Scientist: The target is a SnoaL-like domain-containing protein: MTTALPDPVATAIDATNAGDLQAFLDAFTPDGAVDDWGRVFTGPTEIAGWSDNEFIGKNVTLEVTEVTTTGADTVVIATVGGDGFNGPSTFTYTVSGDKLSRMMIRE

The starting nanobody, numbered sequentially along its chain, is: QLQLVESGGGLVQPGGSLRLSCEASGFTFSGYAMGWYRQAPGKQRELVAYISSRGSTYYADSVKGRFTISRDNAKNTVYLQMNSLRPEDTAIYYCAKDDIDEDGRQKLYWGKGTPVTVSS

Folding the sequences together gives this model.
Amino acid sequence: MTTALPDPVATAIDATNAGDLQAFLDAFTPDGAVDDWGRVFTGPTEIAGWSDNEFIGKNVTLEVTEVTTTGADTVVIATVGGDGFNGPSTFTYTVSGDKLSRMMIRE
Amino acid sequence: QLQLVESGGGLVQPGGSLRLSCEASGFTFSGYAMGWYRQAPGKQRELVAYISSRGSTYYADSVKGRFTISRDNAKNTVYLQMNSLRPEDTAIYYCAKDDIDEDGRQKLYWGKGTPVTVSS
Repeated sequence: MTTALPDPVATAIDATNAGDLQAFLDAFTPDGAVDDWGRVFTGPTEIAGWSDNEFIGKNVTLEVTEVTTTGADTVVIATVGGDGFNGPSTFTYTVSGDKLSRMMIRE
Repeated sequence: QLQLVESGGGLVQPGGSLRLSCEASGFTFSGYAMGWYRQAPGKQRELVAYISSRGSTYYADSVKGRFTISRDNAKNTVYLQMNSLRPEDTAIYYCAKDDIDEDGRQKLYWGKGTPVTVSS
């Protein structure tokens, strides 16, 4: 049974699955960051470059299998598809207001 | 040798339009993301619009709906169509090649800039 996704998390996942760079970047606060296994990309310029090389540019899709929300953090386990890595991964989204301050990717 | 040459800037009245061009050479243009950045006096250089190698786009909130980035890979050129210009759009506009090093860190290569002034 999956817990409902907070609105900003759902928006980011939908943008990812749509391949929509604008909507994906808009889901973050201006100084929001992606932490990809310890590689940190802060702000729209850095996140856009990473996404083009590793995420939306690889047509990443996320099939959510588990959701756990604790405080501002939403931990999403998803099956990753696309042209790069495929398989399960853990995405931790940190909510700040109606946006994300962080998306952290781990195993 | 990498070169980025911006053109199309100038003086324009509020509500007017300009089309910026950036002609690139010295690298395989179609393989790289490109961006337009701007820097107003006393401010940091900021991303205005971004276009990936595959054509995906991003716009800063301040220009969304008014500016359009595009690329023509046959001409090695990236464009910025700027409509409904406002005085706060006054800045030097820079074309940039977006490159990612082996650690995944972004490295930007800049043109010389083209000034845009929006004033009555």

Colleague: All structures and binding changes here come from a computational model's assessment of predicted interfaces, not from measurements.

Scientist: What does Y to W at position 59, in the binder's CDR2, do?

Colleague: Predicted binding is much weaker, so the start remains the baseline. Y59 hydrogen-bonds to target Q22 through its backbone, whereas the tryptophan variant cannot be placed reliably. The larger ring may disturb that stretch of backbone.

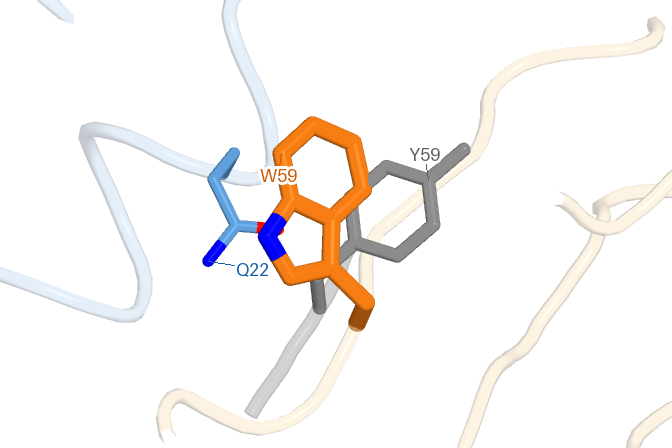
Y to W at position 59 near target Q22, with the old side chain gray, the new one orange and target residues blue. Only one of the repeated predictions is pictured each time, with dashes for its possible hydrogen bonds; the description keeps to bonds found in a majority of the models.

Scientist: And R to Y at position 105, in CDR3?

Colleague: That variant is predicted to bind more tightly and becomes the baseline. Arginine has no lasting partner, but tyrosine rests against target strand residues R39 and F41, whose flat groups plausibly suit a ring. Binder G104 also gains a backbone hydrogen bond to R39, while binder I100 leaves target G49.

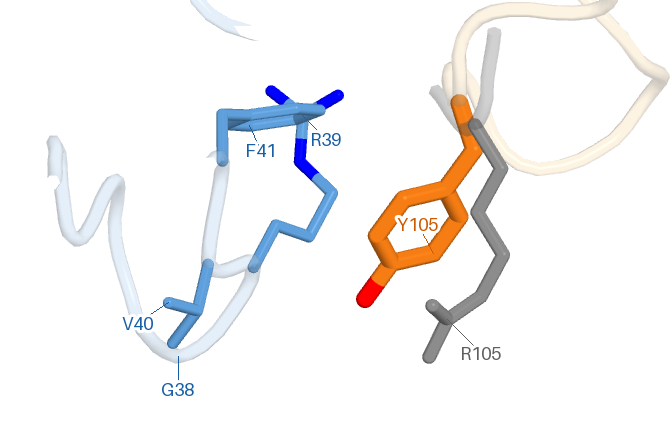
R to Y at position 105, beside target R39 and F41.

Scientist: What about Y to S at position 59?

Colleague: Predicted binding is essentially unchanged, and the baseline keeps tyrosine. Serine makes the same backbone bond to target Q22, suggesting that the ring is dispensable here, even though tryptophan is poorly tolerated.

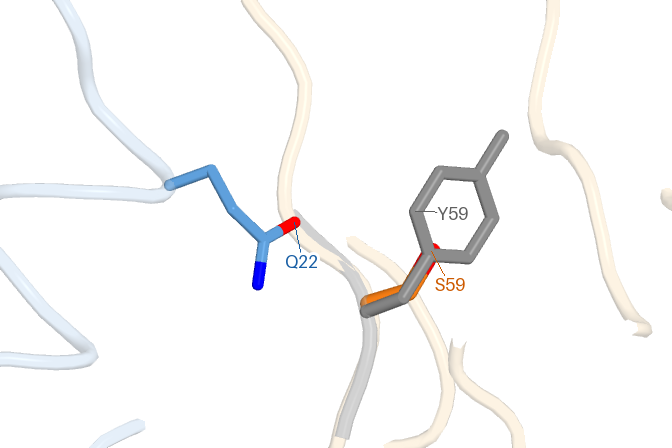
Y to S at position 59, near target Q22.

Scientist: How does Y to A at position 105 fare?

Colleague: It is expected to hurt. Alanine cannot reach target R39 and F41, and binder G104 loses its bond to R39. Binder I100 returns to target G49, apparently too little compensation.

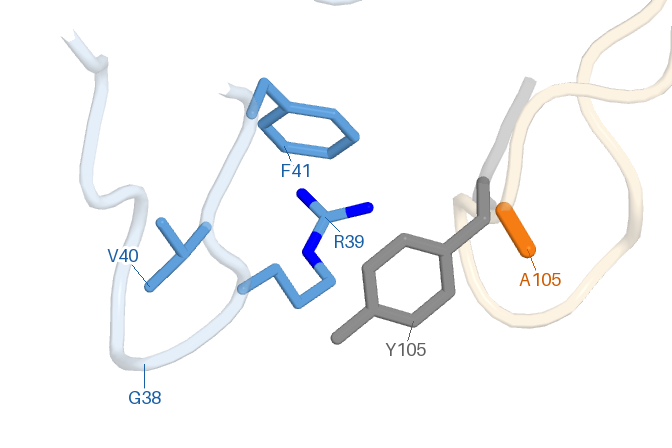
Y to A at position 105, with target R39 and F41.

Scientist: Also in CDR3, what follows from L to H at position 108?

Colleague: The predicted effect is negative. Either residue only grazes target T45, but binder G104 and Y105 both lose hold of target R39, although binder S52 gains contact with target D52. The swap may act indirectly, by shifting CDR3.

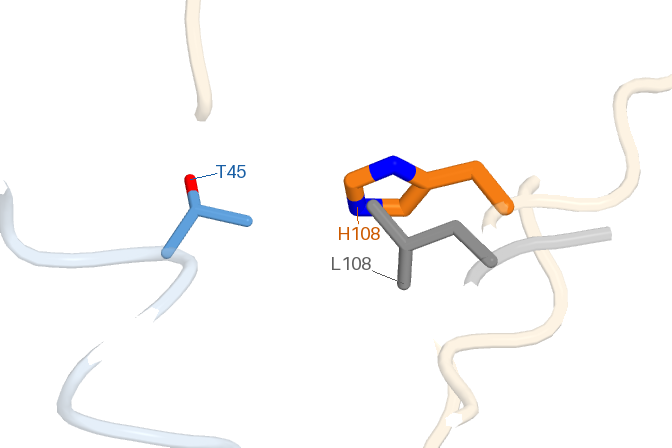
L to H at position 108, near target T45.

Scientist: Take Y to R at position 58, in CDR2.

Colleague: Predicted binding is far weaker. Y58 nestles among target helix residues L21, Q22, L25 and P44, and with arginine no dependable complex emerges. A flexible, charged side chain probably suits this largely nonpolar patch poorly.

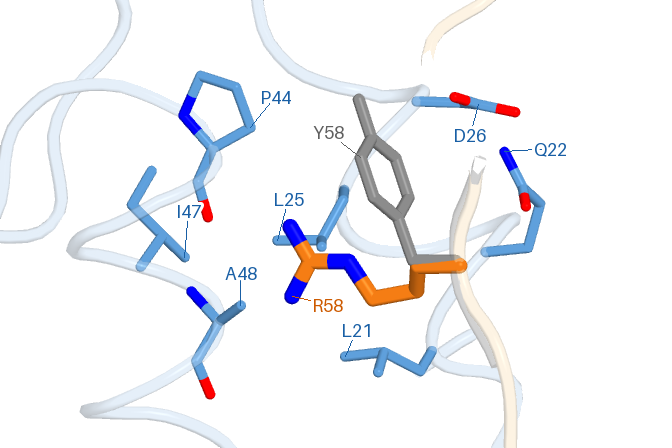
Y to R at position 58, overlaid on the baseline pose near target L21, Q22, L25 and P44.

Scientist: And S to H at position 53, in the same loop?

Colleague: This swap is expected to help, and it joins the baseline. Serine has no consistent contact, while histidine hydrogen-bonds to target D52 and lies against target G57. Binder A33 also meets D52. The longer polar side chain seems to bridge a gap that serine cannot.

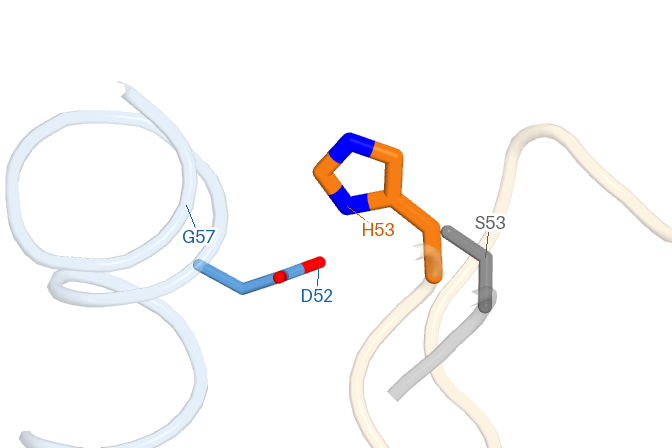
S to H at position 53, with target D52 and G57.

Scientist: What happens with I to N at position 100, in CDR3?

Colleague: The predicted effect is neutral, so isoleucine stays. Both residues touch target N53, and asparagine adds a hydrogen bond to it. That bond may only repay the cost of taking the amide away from water.

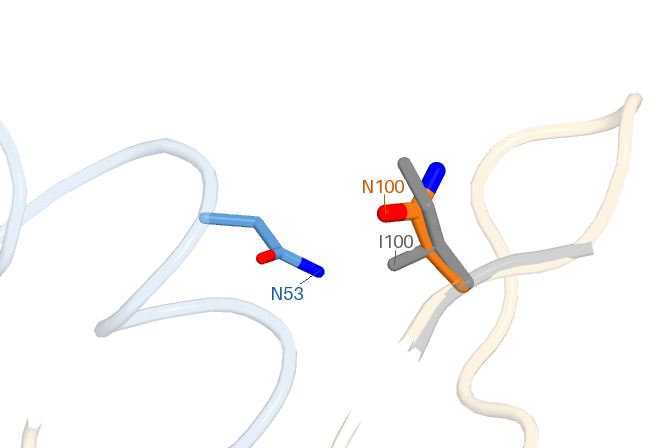
I to N at position 100, beside target N53.

Scientist: How about Y to K at position 50, in CDR2?

Colleague: The variant is predicted to bind much more weakly. Tyrosine covers target L21 and A48 and hydrogen-bonds to the A48 backbone. Lysine leaves the binding arrangement uncertain, presumably because it cannot supply that combination of broad ring and well-placed hydroxyl.

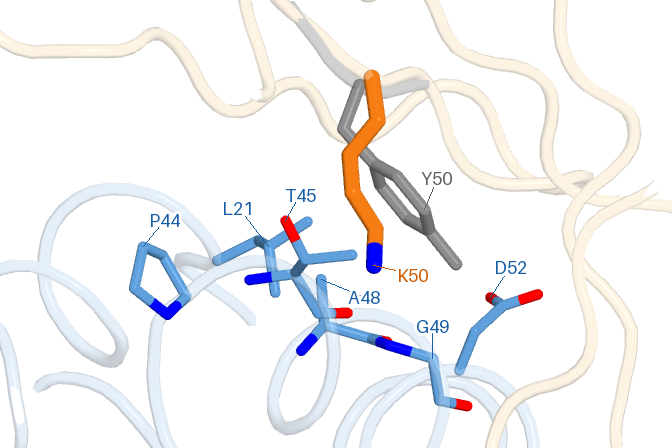
Y to K at position 50, overlaid on the baseline pose near target L21 and A48.

Scientist: What does Y to S at position 105 give?

Colleague: A strongly negative predicted effect. Serine gives up the packing against target R39 and F41, and binder G104's bond goes too. Further away, binder A33 loses target D52 and binder H53 loses target G57, hinting at a wider shift.

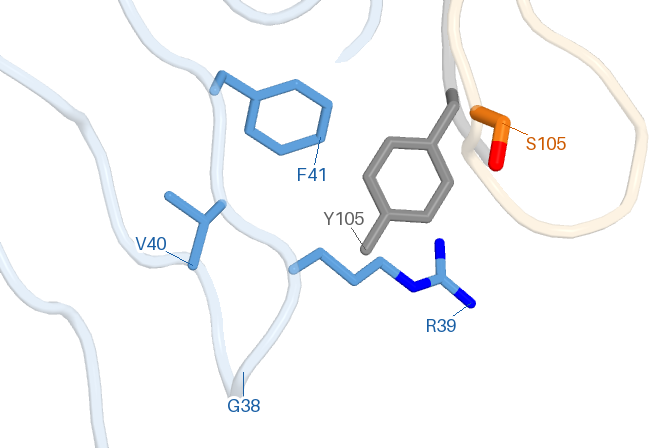
Y to S at position 105, near target R39 and F41.

Scientist: And Y to N at position 105?

Colleague: Predicted binding is again far weaker. Asparagine holds neither target R39 nor F41, and with no contacts lost elsewhere, the ring's own packing looks important.

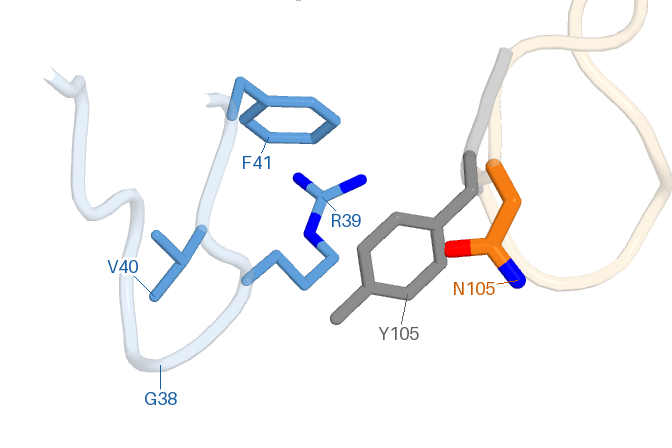
Y to N at position 105, alongside target R39 and F41.

Scientist: Back in CDR2, what about R to S at position 54?

Colleague: It is expected to make little difference, and arginine is retained. Serine forfeits a salt bridge to target D83 and a hydrogen bond to the target G57 backbone. Competition from water may make these loop contacts worth little.

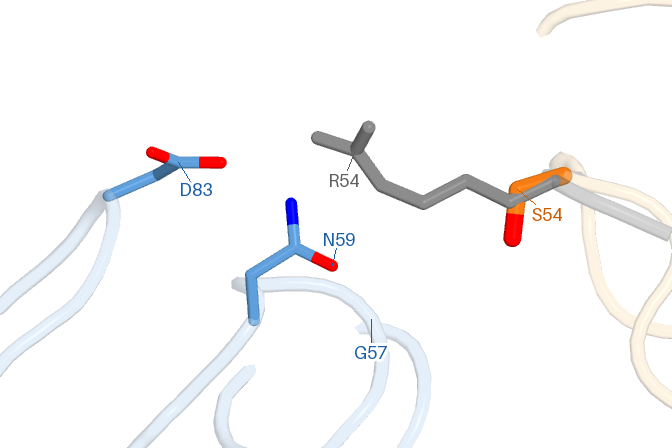
R to S at position 54, with target G57, N59 and D83.

Scientist: How does Y to W at position 58 compare?

Colleague: It is predicted to bind more weakly. Tryptophan keeps tyrosine's contacts with target L21, Q22, L25 and P44 and adds a hydrogen bond to target D26, so the contacts don't explain the decline. Perhaps the bigger ring fits less comfortably.

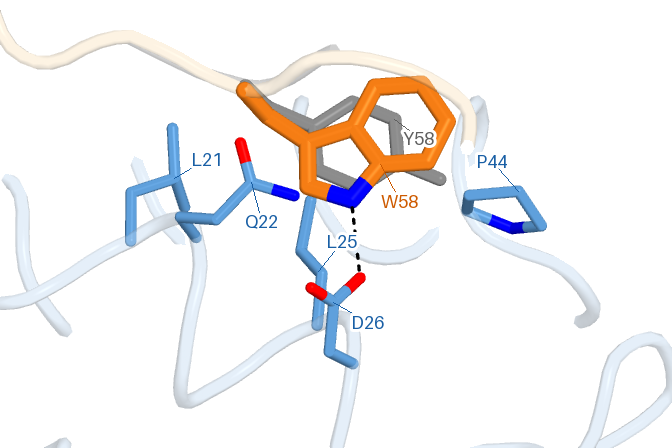
Y to W at position 58, among target L21, Q22, L25, D26 and P44.

Scientist: Consider Y to K at position 105.

Colleague: That is expected to hurt badly. The packing against target R39 and F41 disappears, along with binder G104's bond. Like the original arginine, lysine brings positive charge near R39, but neutral replacements suffer too, so the missing ring is the likelier common cause.

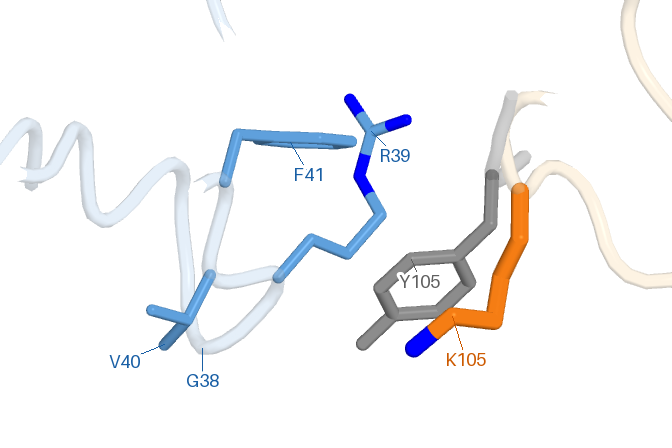
Y to K at position 105, next to target R39 and F41.

Scientist: What about S to A at position 52, in CDR2?

Colleague: Predicted binding is stronger, making this the baseline. Alanine, like serine, only brushes target D52, but neighbouring binder H53 gains a backbone hydrogen bond to that aspartate. Removing the hydroxyl may let the loop settle more favorably.

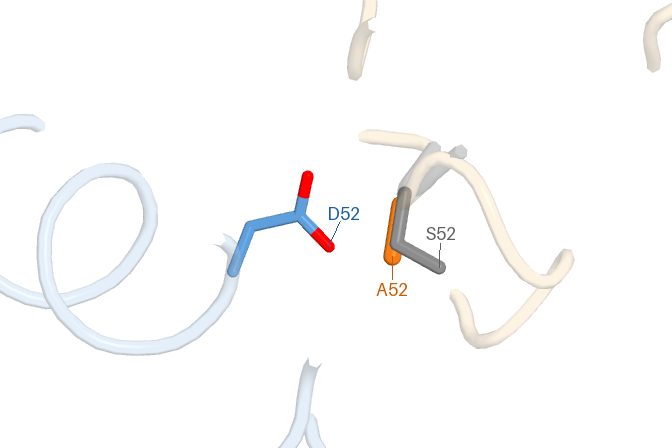
S to A at binder position 52, near target D52.

Scientist: And Y to M at position 58?

Colleague: The predicted effect is sharply negative. Tyrosine's fit against target L21, Q22, L25 and P44 gives way to a complex that cannot be modelled reliably. Methionine is nonpolar, so hydrophobicity alone seems insufficient without the ring's shape.

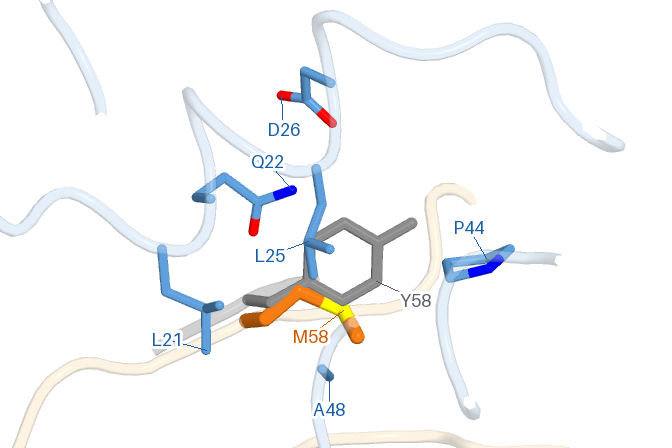
Y to M at position 58, overlaid on the baseline pose near target L21, Q22, L25 and P44.

Scientist: In CDR1, what does A to L at position 33 do?

Colleague: Predicted binding is much weaker, so alanine stays. Leucine keeps the contact with target D52, adds a backbone hydrogen bond to it and reaches target A48. However, binder Y50 trades target L21 for T45, and binder framework residues Y37 and L47 lose target T45 and P44, respectively. The extra bulk probably displaces its neighbours.

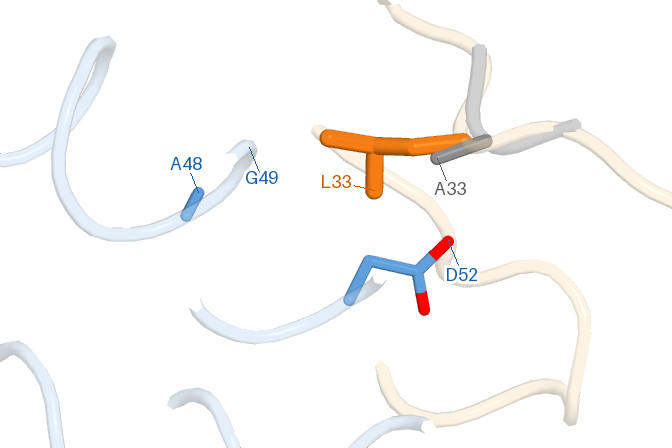
A to L at position 33, with target A48, G49 and D52.

Scientist: Which variant comes out best overall?

Colleague: The one combining R to Y at position 105, S to H at position 53 and S to A at position 52. It is predicted to bind far more tightly than the start, with a confidently modelled interface: QLQLVESGGGLVQPGGSLRLSCEASGFTFSGYAMGWYRQAPGKQRELVAYIAHRGSTYYADSVKGRFTISRDNAKNTVYLQMNSLRPEDTAIYYCAKDDIDEDGYQKLYWGKGTPVTVSS

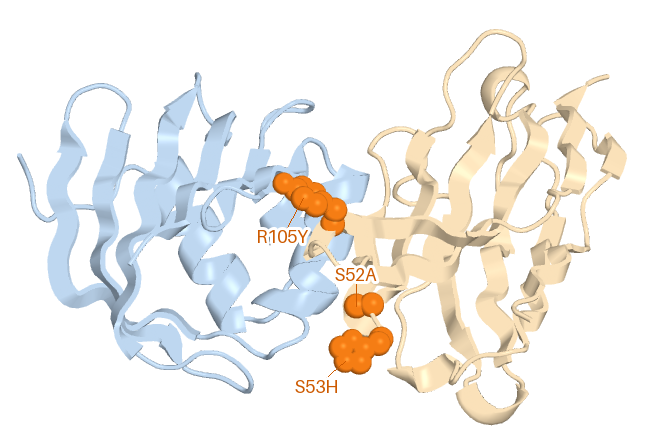
The whole final complex, with the target pale blue, the binder pale orange and side chains that differ from the start as orange spheres.

Scientist: So what does this target want from a binder?

Colleague: The predictions favor tyrosines at three binder positions: Y50 against target L21 and A48, Y58 on the patch around target L25 and P44, and Y105 against target R39 and F41. Around target D52, they favor histidine at binder position 53 for hydrogen bonding, with small alanines at 33 and 52. Positions 54 and 59 tolerate serine, and 100 tolerates asparagine.

They disfavor replacing those three tyrosines with the small, flexible or charged residues tried, as well as tryptophan at 58 or 59, leucine at 33 and histidine in place of L108. An added hydrogen bond is no guarantee of stronger predicted binding, especially when the surrounding packing is disturbed.